# Design review of a minibinder against ribosomal protein uL6

The target is bacterial uL6, a protein of the large ribosomal subunit, and the starting design is a helical minibinder of 94 residues.

Target sequence: MSRIGKKPIEIPAGVKVTLDGNVCCVEGPKGKLEHAVHANTEVAVEANTITVSRKDESKLSRSVHGLTRTLVANMVDGVTKGFEKKLEIHGVGYRAAIKGKDLDLSLGFSHPVVVTPPEGIEFAMEGNTGIVVRGVDKQLVGQTAANIRKIRQPEPYKGKGIRYSGEKIIRKAGKTGKR

Starting design: DDEDMDDDEIIDDFIEAIQDNDEDAFYDPEAYVDRLKRIILKNISDPEDVIEVIEILIALLEYIGSEAAIELAELLREFLEEYAAEHHHHHHHH

A model of the two together, with the target as the first chain:
Amino acid sequence: MSRIGKKPIEIPAGVKVTLDGNVCCVEGPKGKLEHAVHANTEVAVEANTITVSRKDESKLSRSVHGLTRTLVANMVDGVTKGFEKKLEIHGVGYRAAIKGKDLDLSLGFSHPVVVTPPEGIEFAMEGNTGIVVRGVDKQLVGQTAANIRKIRQPEPYKGKGIRYSGEKIIRKAGKTGKR
Amino acid sequence: DDEDMDDDEIIDDFIEAIQDNDEDAFYDPEAYVDRLKRIILKNISDPEDVIEVIEILIALLEYIGSEAAIELAELLREFLEEYAAEHHHHHHHH
């Protein structure tokens, strides 16, 4: 993996990549994204590939080179496949529903919690307890999922709360300590 | 277990983790920064190299620009200020 070298980023059918000064714009079937490219890097678009090069071999330039390539690759994936993060609600009486575009949560507070999706984010339900966060922007999808999880983090005794799908919660024994 | 990480590996590993947004540490950024501090100090003994790595991490996090990345950058900047004050490093002033 690390020695194969970084390949140029392939531009899939239906994706348009343009450069406006230092701003890389990527548009595809699911939407469009922009990112201002770091001054120590240069992005080049050829027939069906994107290449990222760096200004020099300094530690900063090597670091931003790799990161810029990842950010651009994520934009291409986002506007074609999209990104999603899945959450699970655990606990008797805890539930979620989609109300319009909003996520309506009953999590044991004295009031329901309503989360409005940021622009570019869509909420969906998987079954009765699965929350799906979707969008073209990988960072925004991850951040939105993290913010939802923060509303009621899994508690260590019974595991009640919102967790990422497949997340393992190490539960503490109860007050008796015997288990 | 006993494999040391060089500066580039530390930087790449932590930025990749931030990019994936899979880590629980994002909802406890202070705990995440504490873990990062321990890894940096375990693997890098020269104070000037520690400062350089932290400065690069801050720059990369600000370049990502997400809410989580900016918060982590702010916490690392606090650490950097404390660390620099304790270790009397050489600065070239301009």

All structures and outcomes here are computed, with nothing measured in the laboratory.

The binder lays its first and fourth helices against the target helix running from Lys59 through Leu71. The binder's Ile15, Leu60, Tyr63 and Ile64 gather around the target's Leu67, while its Asp7, Asp8 and Glu52 form salt bridges with the target's Lys59 and Arg62. Further along, the binder's Asn21, Tyr27, Glu67 and Ala68 reach the target's surface from Lys138 to Gln153.

Each trial is compared with the template, the best design up to that point. Substitutions are always in the binder.

Trial 1. Leucine in place of Asp22, phenylalanine in place of Leu60 and serine in place of Tyr63 give a large predicted loss. No reliable pose emerges, so only the old contacts offer clues. The binder's Leu60 rests on the target's Ser63, Val64 and Leu67, and its Tyr63 covers the surface from His35 to Leu71. Serine probably leaves that surface bare, and phenylalanine may crowd the neighboring patch.

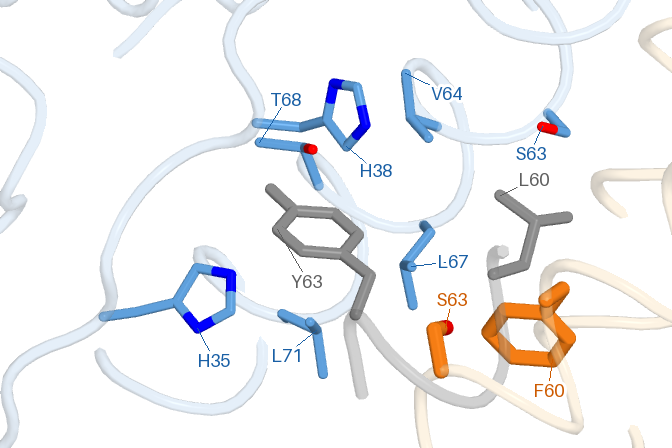
Ser63 and Phe60 in the binder near the target's His35, His38, Val64 and Leu67, with old side chains gray, new ones orange and target residues blue. The close-ups each come from a single predicted structure, whose polar contacts are dashed; the discussion ignores those that don't recur across predictions.

Trial 2. With asparagine in place of Asp20 and glycine in place of Tyr27, the result is a predicted gain. Asn20 hydrogen-bonds to the target's Lys138, which the aspartate only grazed. Gly27 gives up the tyrosine's contacts with the target's Arg149, yet the binder's Ser66 picks up a hydrogen bond to Gln139. Removing the ring may let the binder settle differently, though either substitution could be responsible. Both enter the template.

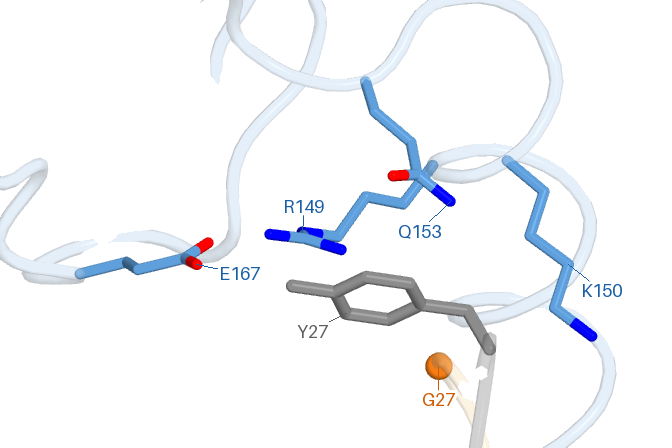
Glycine in place of Tyr27, beside the target's Arg149, Lys150 and Gln153.

Trial 3. Leucine in place of Glu52, isoleucine in place of Leu60 and asparagine in place of Tyr63 bring a steep predicted loss. The complex cannot be modelled with confidence. The binder's Glu52 had little contact to lose, so suspicion falls on the other two positions. Asparagine is a short, polar cover for the target's Leu67, and isoleucine branches closer to the backbone than leucine does.

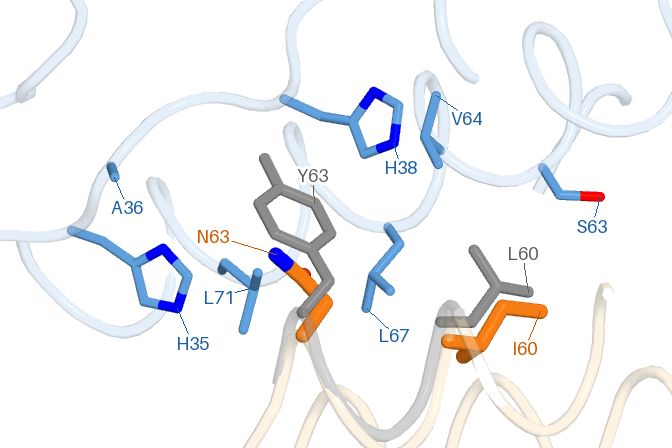
The binder's Asn63 and Ile60, laid onto the template's pose near the target's His38, Val64 and Leu67.

Trial 4. Threonine in place of Asp7 and valine in place of Ile64 produce a predicted loss. Thr7 cannot keep the salt bridge to the target's Lys59, although the binder's Asp8 takes one up. Val64 still meets the target's Leu67 and Gln139, but with one carbon fewer. The binder's Asn20 also loses its hydrogen bond to Lys138, suggesting a small shift across the interface.

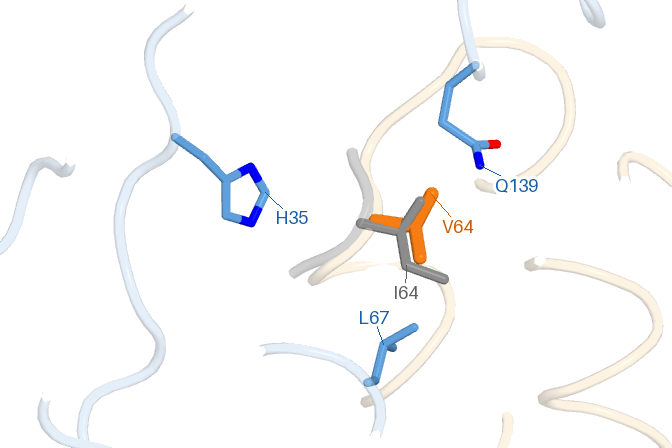
Valine in place of Ile64, with the target's His35, Leu67 and Gln139.

Trial 5. Alanine in place of Asp7 with leucine in place of Glu23 registers as a predicted loss. Ala7 scarcely reaches the target's Lys59. Leu23 removes a like-charge approach to the target's Glu167, but also abandons the glutamate's packing on Tyr164. The lost contacts seem to outweigh any relief from repulsion.

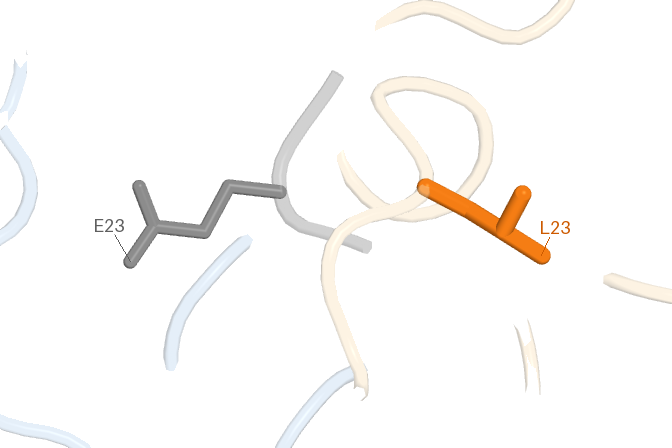
Leucine in place of Glu23, with the old binder laid onto the new pose and no target residue close enough to draw.

Trial 6. Leucine in place of Phe26 and phenylalanine in place of Leu60 lead to a large predicted loss. The binder adopts a different pose. Its Phe26 lay on the target's Gly142, Gln143 and Ala146, where glycine leaves room for a flat ring, whereas Leu26 finds no lasting contact. Phe60 leaves the target's Ser63 and Val64 and sits on Leu67 and Thr70. Either substitution could have dislodged the binder.

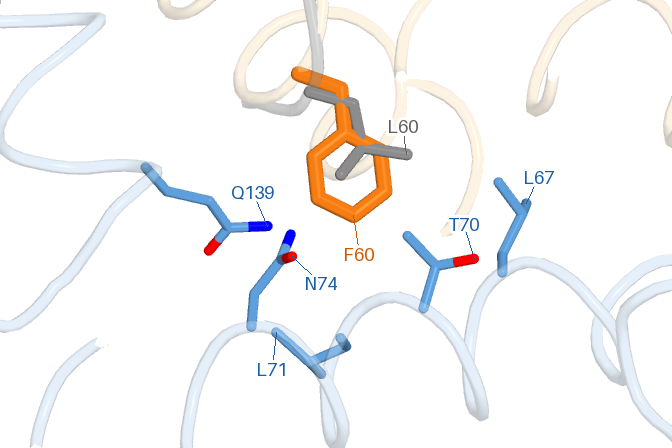
Phenylalanine in place of Leu60, with the old binder laid onto the new pose near the target's Leu67, Thr70 and Leu71.

Trial 7. Phenylalanine in place of Ile11, valine in place of Ile18 and aspartate in place of Asn20 amount to a predicted loss. Phe11 packs against the target's Ser63 instead of Lys59, and Val18 remains at the fringe of the interface. Asp20 drops the hydrogen bond to the target's Lys138, despite its complementary charge. The binder's Phe26 also slips off Gln143, so no single cause stands out.

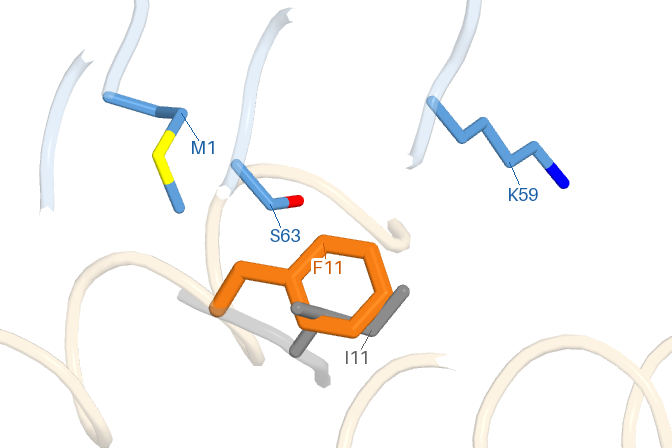
Phenylalanine in place of Ile11, near the target's Met1, Lys59 and Ser63.

Trial 8. Arginine in place of Gln19, methionine in place of Phe26 and lysine in place of Glu52 incur a heavy predicted loss. No dependable pose is found. Arginine may be too long for the site by the target's Leu67 and Thr70, and methionine offers no flat face to Gly142. Lysine would also bring positive charge close to the target's Lys59.

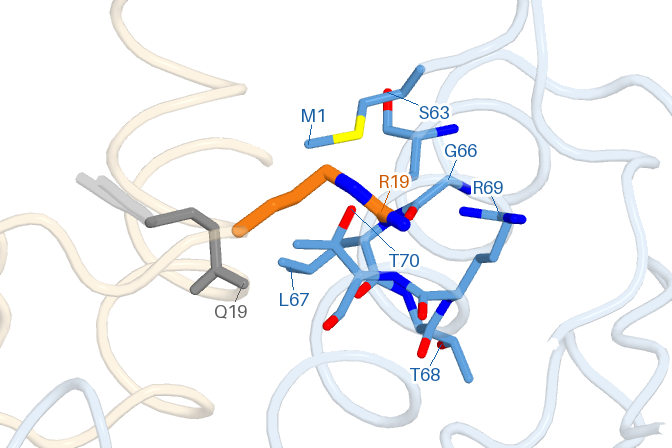
Arginine in place of Gln19, laid onto the template's pose by the target's Leu67, Arg69 and Thr70.

Trial 9. For alanine in place of Glu16, tryptophan in place of Ile56 and leucine in place of Ala59, the predicted loss is large. The binder's placement becomes uncertain. Its Glu16 only brushed the target's Met1, but its Ile56 and Ala59 both face the target's Leu60. Enlarging both at once plausibly holds the helices apart.

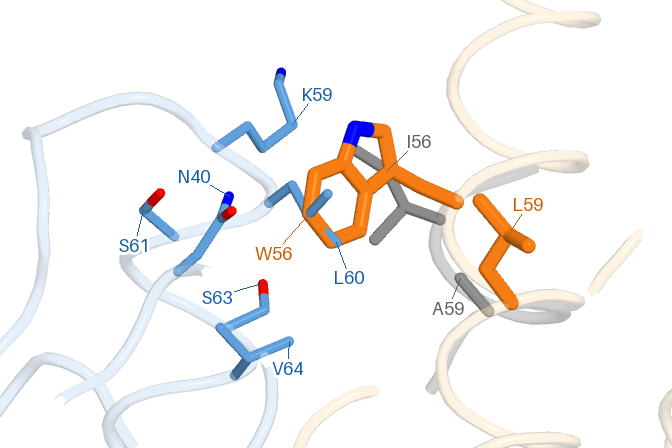
The binder's Trp56 and Leu59, laid onto the template's pose near the target's Lys59, Leu60 and Val64.

Trial 10. Alanine in place of Gln19, tyrosine in place of Phe26 and valine in place of Ser66 yield a predicted gain. Ala19 stays on the target's Thr70 and adds a backbone hydrogen bond to Asn74. Tyr26 keeps a ring on the target's Gly142 and Gln143 and hydrogen-bonds to Gln139, a bond that Val66 relinquishes. The binder's Asp12 and Ile15 gain packing, as though the smaller residue 19 lets the first helix draw closer. All three substitutions are carried forward, their separate effects unresolved.

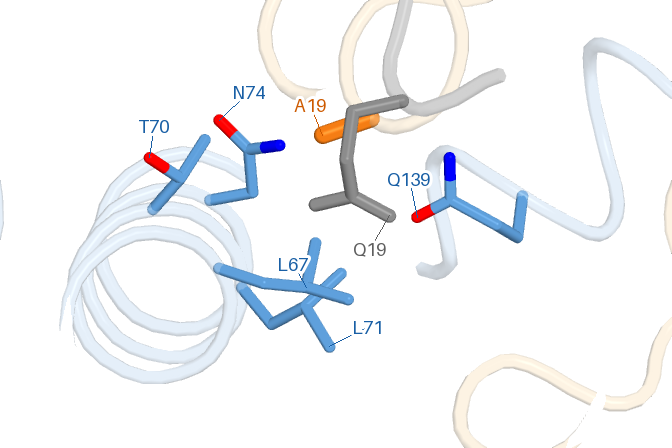
Alanine in place of Gln19, among the target's Thr70, Asn74 and Gln139.

Trial 11. Tyrosine in place of Asp7, aspartate in place of Asn20 and methionine in place of Glu23 leave predicted binding about level. Salt bridges to the target's Lys59 and Lys85 disappear, but Tyr7 packs along Lys59 and Asp20 holds Lys138 through a backbone hydrogen bond. New contacts with the target's Met1 and Ile4 may compensate. Those salt bridges therefore look replaceable, though the template stays as it is.

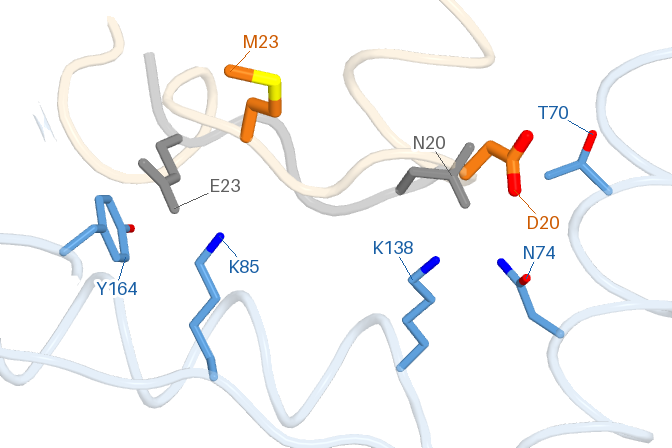
The binder's Asp20 and Met23, near the target's Thr70, Lys85, Lys138 and Tyr164.

Trial 12. Asparagine in place of Asp8, glutamine in place of Asn21 and glutamine in place of Glu52 make no appreciable predicted difference. Asn8 trades a salt bridge with the target's Arg62 for a hydrogen bond to Lys59. Gln21 preserves the bonds to the target's Lys85 and Lys138, and Gln52 still lies against Lys59. Amides appear adequate at these positions, but are not adopted.

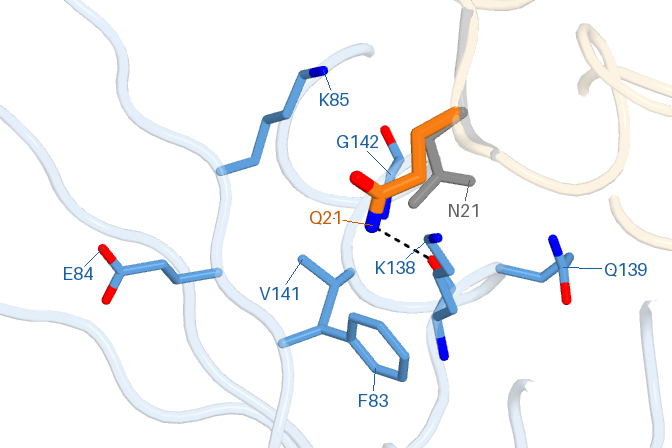
Glutamine in place of Asn21, beside the target's Lys85, Lys138 and Gly142.

Trial 13. Tyrosine in place of Glu52, phenylalanine in place of Ile56 and methionine in place of Val66 result in a predicted loss. Both rings pack on the target's Lys59, Phe56 extends to Ser63, and Met66 rests on Gln139. Meanwhile the binder's Ile11 loses the target's Lys59, and its Ile15 loses Ser63 and Gly66. Bulk on the fourth helix may be displacing the first.

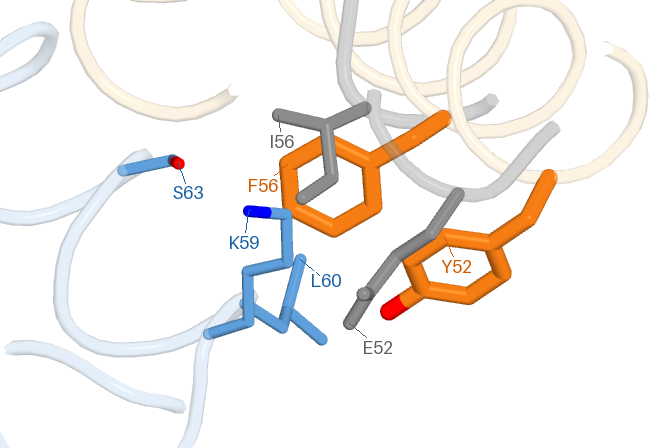
The binder's Phe56 and Tyr52, against the target's Lys59, Leu60 and Ser63.

Trial 14. From glutamate in place of Asp49, valine in place of Ala59 and isoleucine in place of Tyr63 comes a predicted gain. Glu49 just reaches the target's Lys59, and Val59 packs on the target's Leu60, which alanine hardly met. Ile63 sheds the tyrosine's hydrogen bonds but covers the target's His38, Val64 and Leu67. Read alongside the serine and asparagine variants, this suggests that nonpolar coverage matters more here than hydrogen bonding. The three substitutions join the template together.

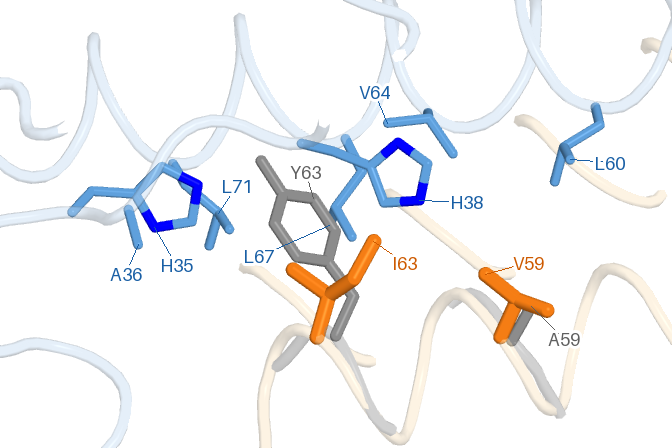
The binder's Ile63 and Val59, near the target's His38, Leu60, Val64 and Leu67.

Trial 15. Leucine in place of Ile15, aspartate in place of Glu52 and glutamine in place of Glu67 return a predicted loss. The binder's Ile15 spans the target's Ile4, Ser63, Gly66 and Leu67, while leucine keeps only Leu67, so shape probably matters beyond hydrophobicity. Asp52 retains the salt bridge to the target's Lys59 without the packing. Neutral Gln67 forfeits the salt bridge to the target's Lys150.

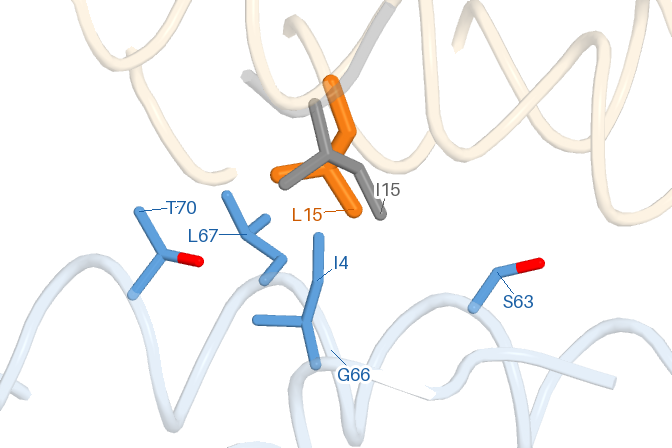
Leucine in place of Ile15, with the target's Ile4, Ser63, Gly66 and Leu67.

Trial 16. With isoleucine in place of Gly27, leucine in place of Val66 and glutamine in place of Ala68, predicted binding holds steady. Ile27 swaps a backbone hydrogen bond to the target's Arg149 for packing on Arg149, Tyr164 and Glu167, so glycine is not required. Leu66 and Gln68 keep their predecessors' contacts. New salt bridges to the target's Arg3 may offset hydrogen bonds lost at Asn74 and Lys85. The template is retained.

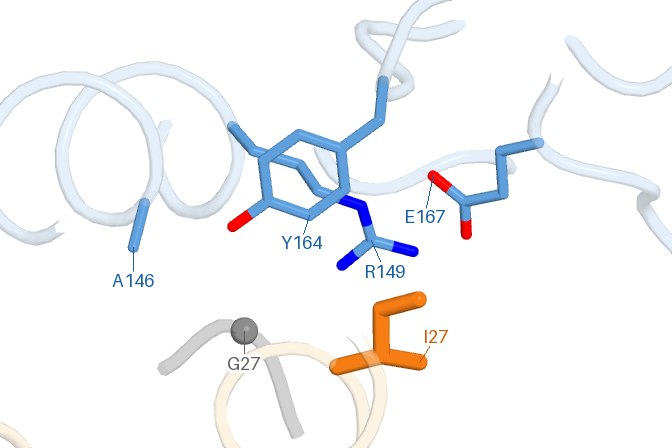
Isoleucine in place of Gly27, by the target's Arg149, Tyr164 and Glu167.

Trial 17. Aspartate in place of Glu23, valine in place of Ile56 and glycine in place of Ala68 show neither a predicted gain nor a loss. Asp23 still pairs with the target's Lys85, and Val56 still meets its Lys59 and Leu60. Gly68 keeps the backbone hydrogen bond to the target's Gln143, which needs no side chain. The binder's Tyr26 loses its packing, perhaps balanced by a new salt bridge from its Glu71 to the target's Lys150. None is carried forward.

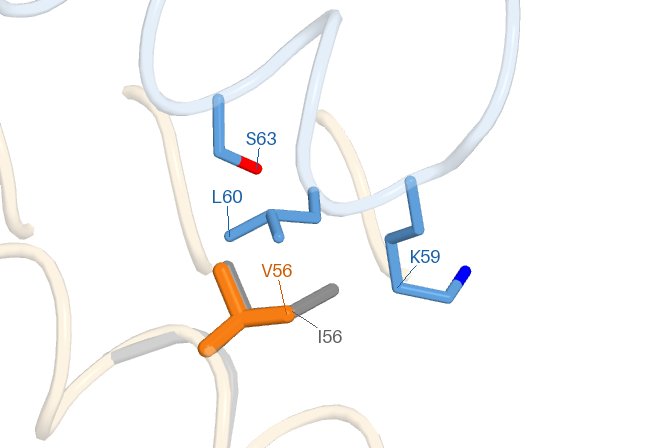
Valine in place of Ile56, facing the target's Lys59, Leu60 and Ser63.

Trial 18. Tyrosine in place of Ala19 and glutamine in place of Tyr26 cause a large predicted loss. Tyr19 touches more of the target, including Leu67 and Leu71, but the neighboring Asn20 loses its bond to Asn74 and its packing on Lys138. Gln26 keeps the target's Gly142 and loses Gln143. The new ring may act as a wedge, while removing the old one probably weakens the hold nearby.

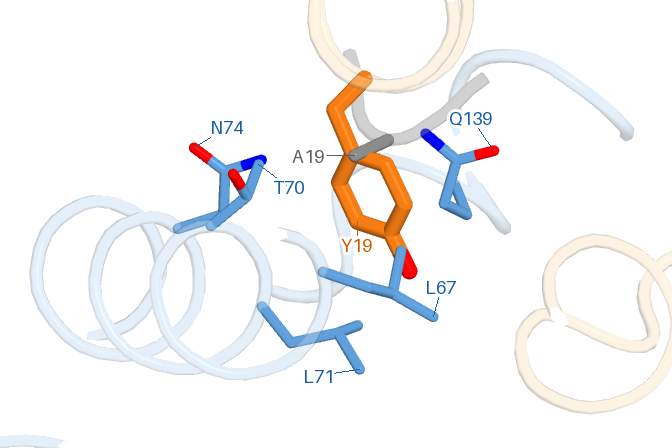
Tyrosine in place of Ala19, among the target's Leu67, Thr70, Leu71 and Asn74.

The best design overall is that of trial 14, which includes the substitutions from trials 2 and 10. It shows a large predicted gain over the start, with a confidently modelled interface.

Final design: DDEDMDDDEIIDDFIEAIANNDEDAYGDPEAYVDRLKRIILKNISDPEEVIEVIEILIVLLEIIGVEAAIELAELLREFLEEYAAEHHHHHHHH

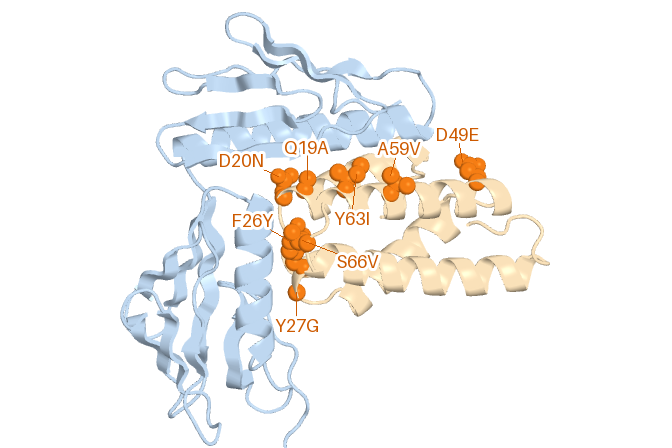
The whole final complex, with the target pale blue, the binder pale orange and side chains that differ from the start as orange spheres.

Since substitutions came in groups, preferences at single positions remain inferences. The predictions favor closely fitted aliphatic side chains along the target's Leu60, Val64 and Leu67: isoleucine at binder positions 15, 63 and 64, leucine at 60, valine at 59, and isoleucine or valine at 56. They also favor a small residue at binder position 19, against the target's Thr70, and an aromatic ring at 26, by Gly142 and Gln143.

Around this core, the target's Lys59, Arg62, Lys85, Lys138 and Lys150 suit acidic or amide partners, supplied by binder positions 7, 8, 20, 21, 23, 52 and 67. Several of these tolerate substitution, as do positions 27 and 68. The predictions argue against long or bulky side chains at binder position 19, aromatic rings at 56 or 60, short polar residues at 63, and removing the ring at 26.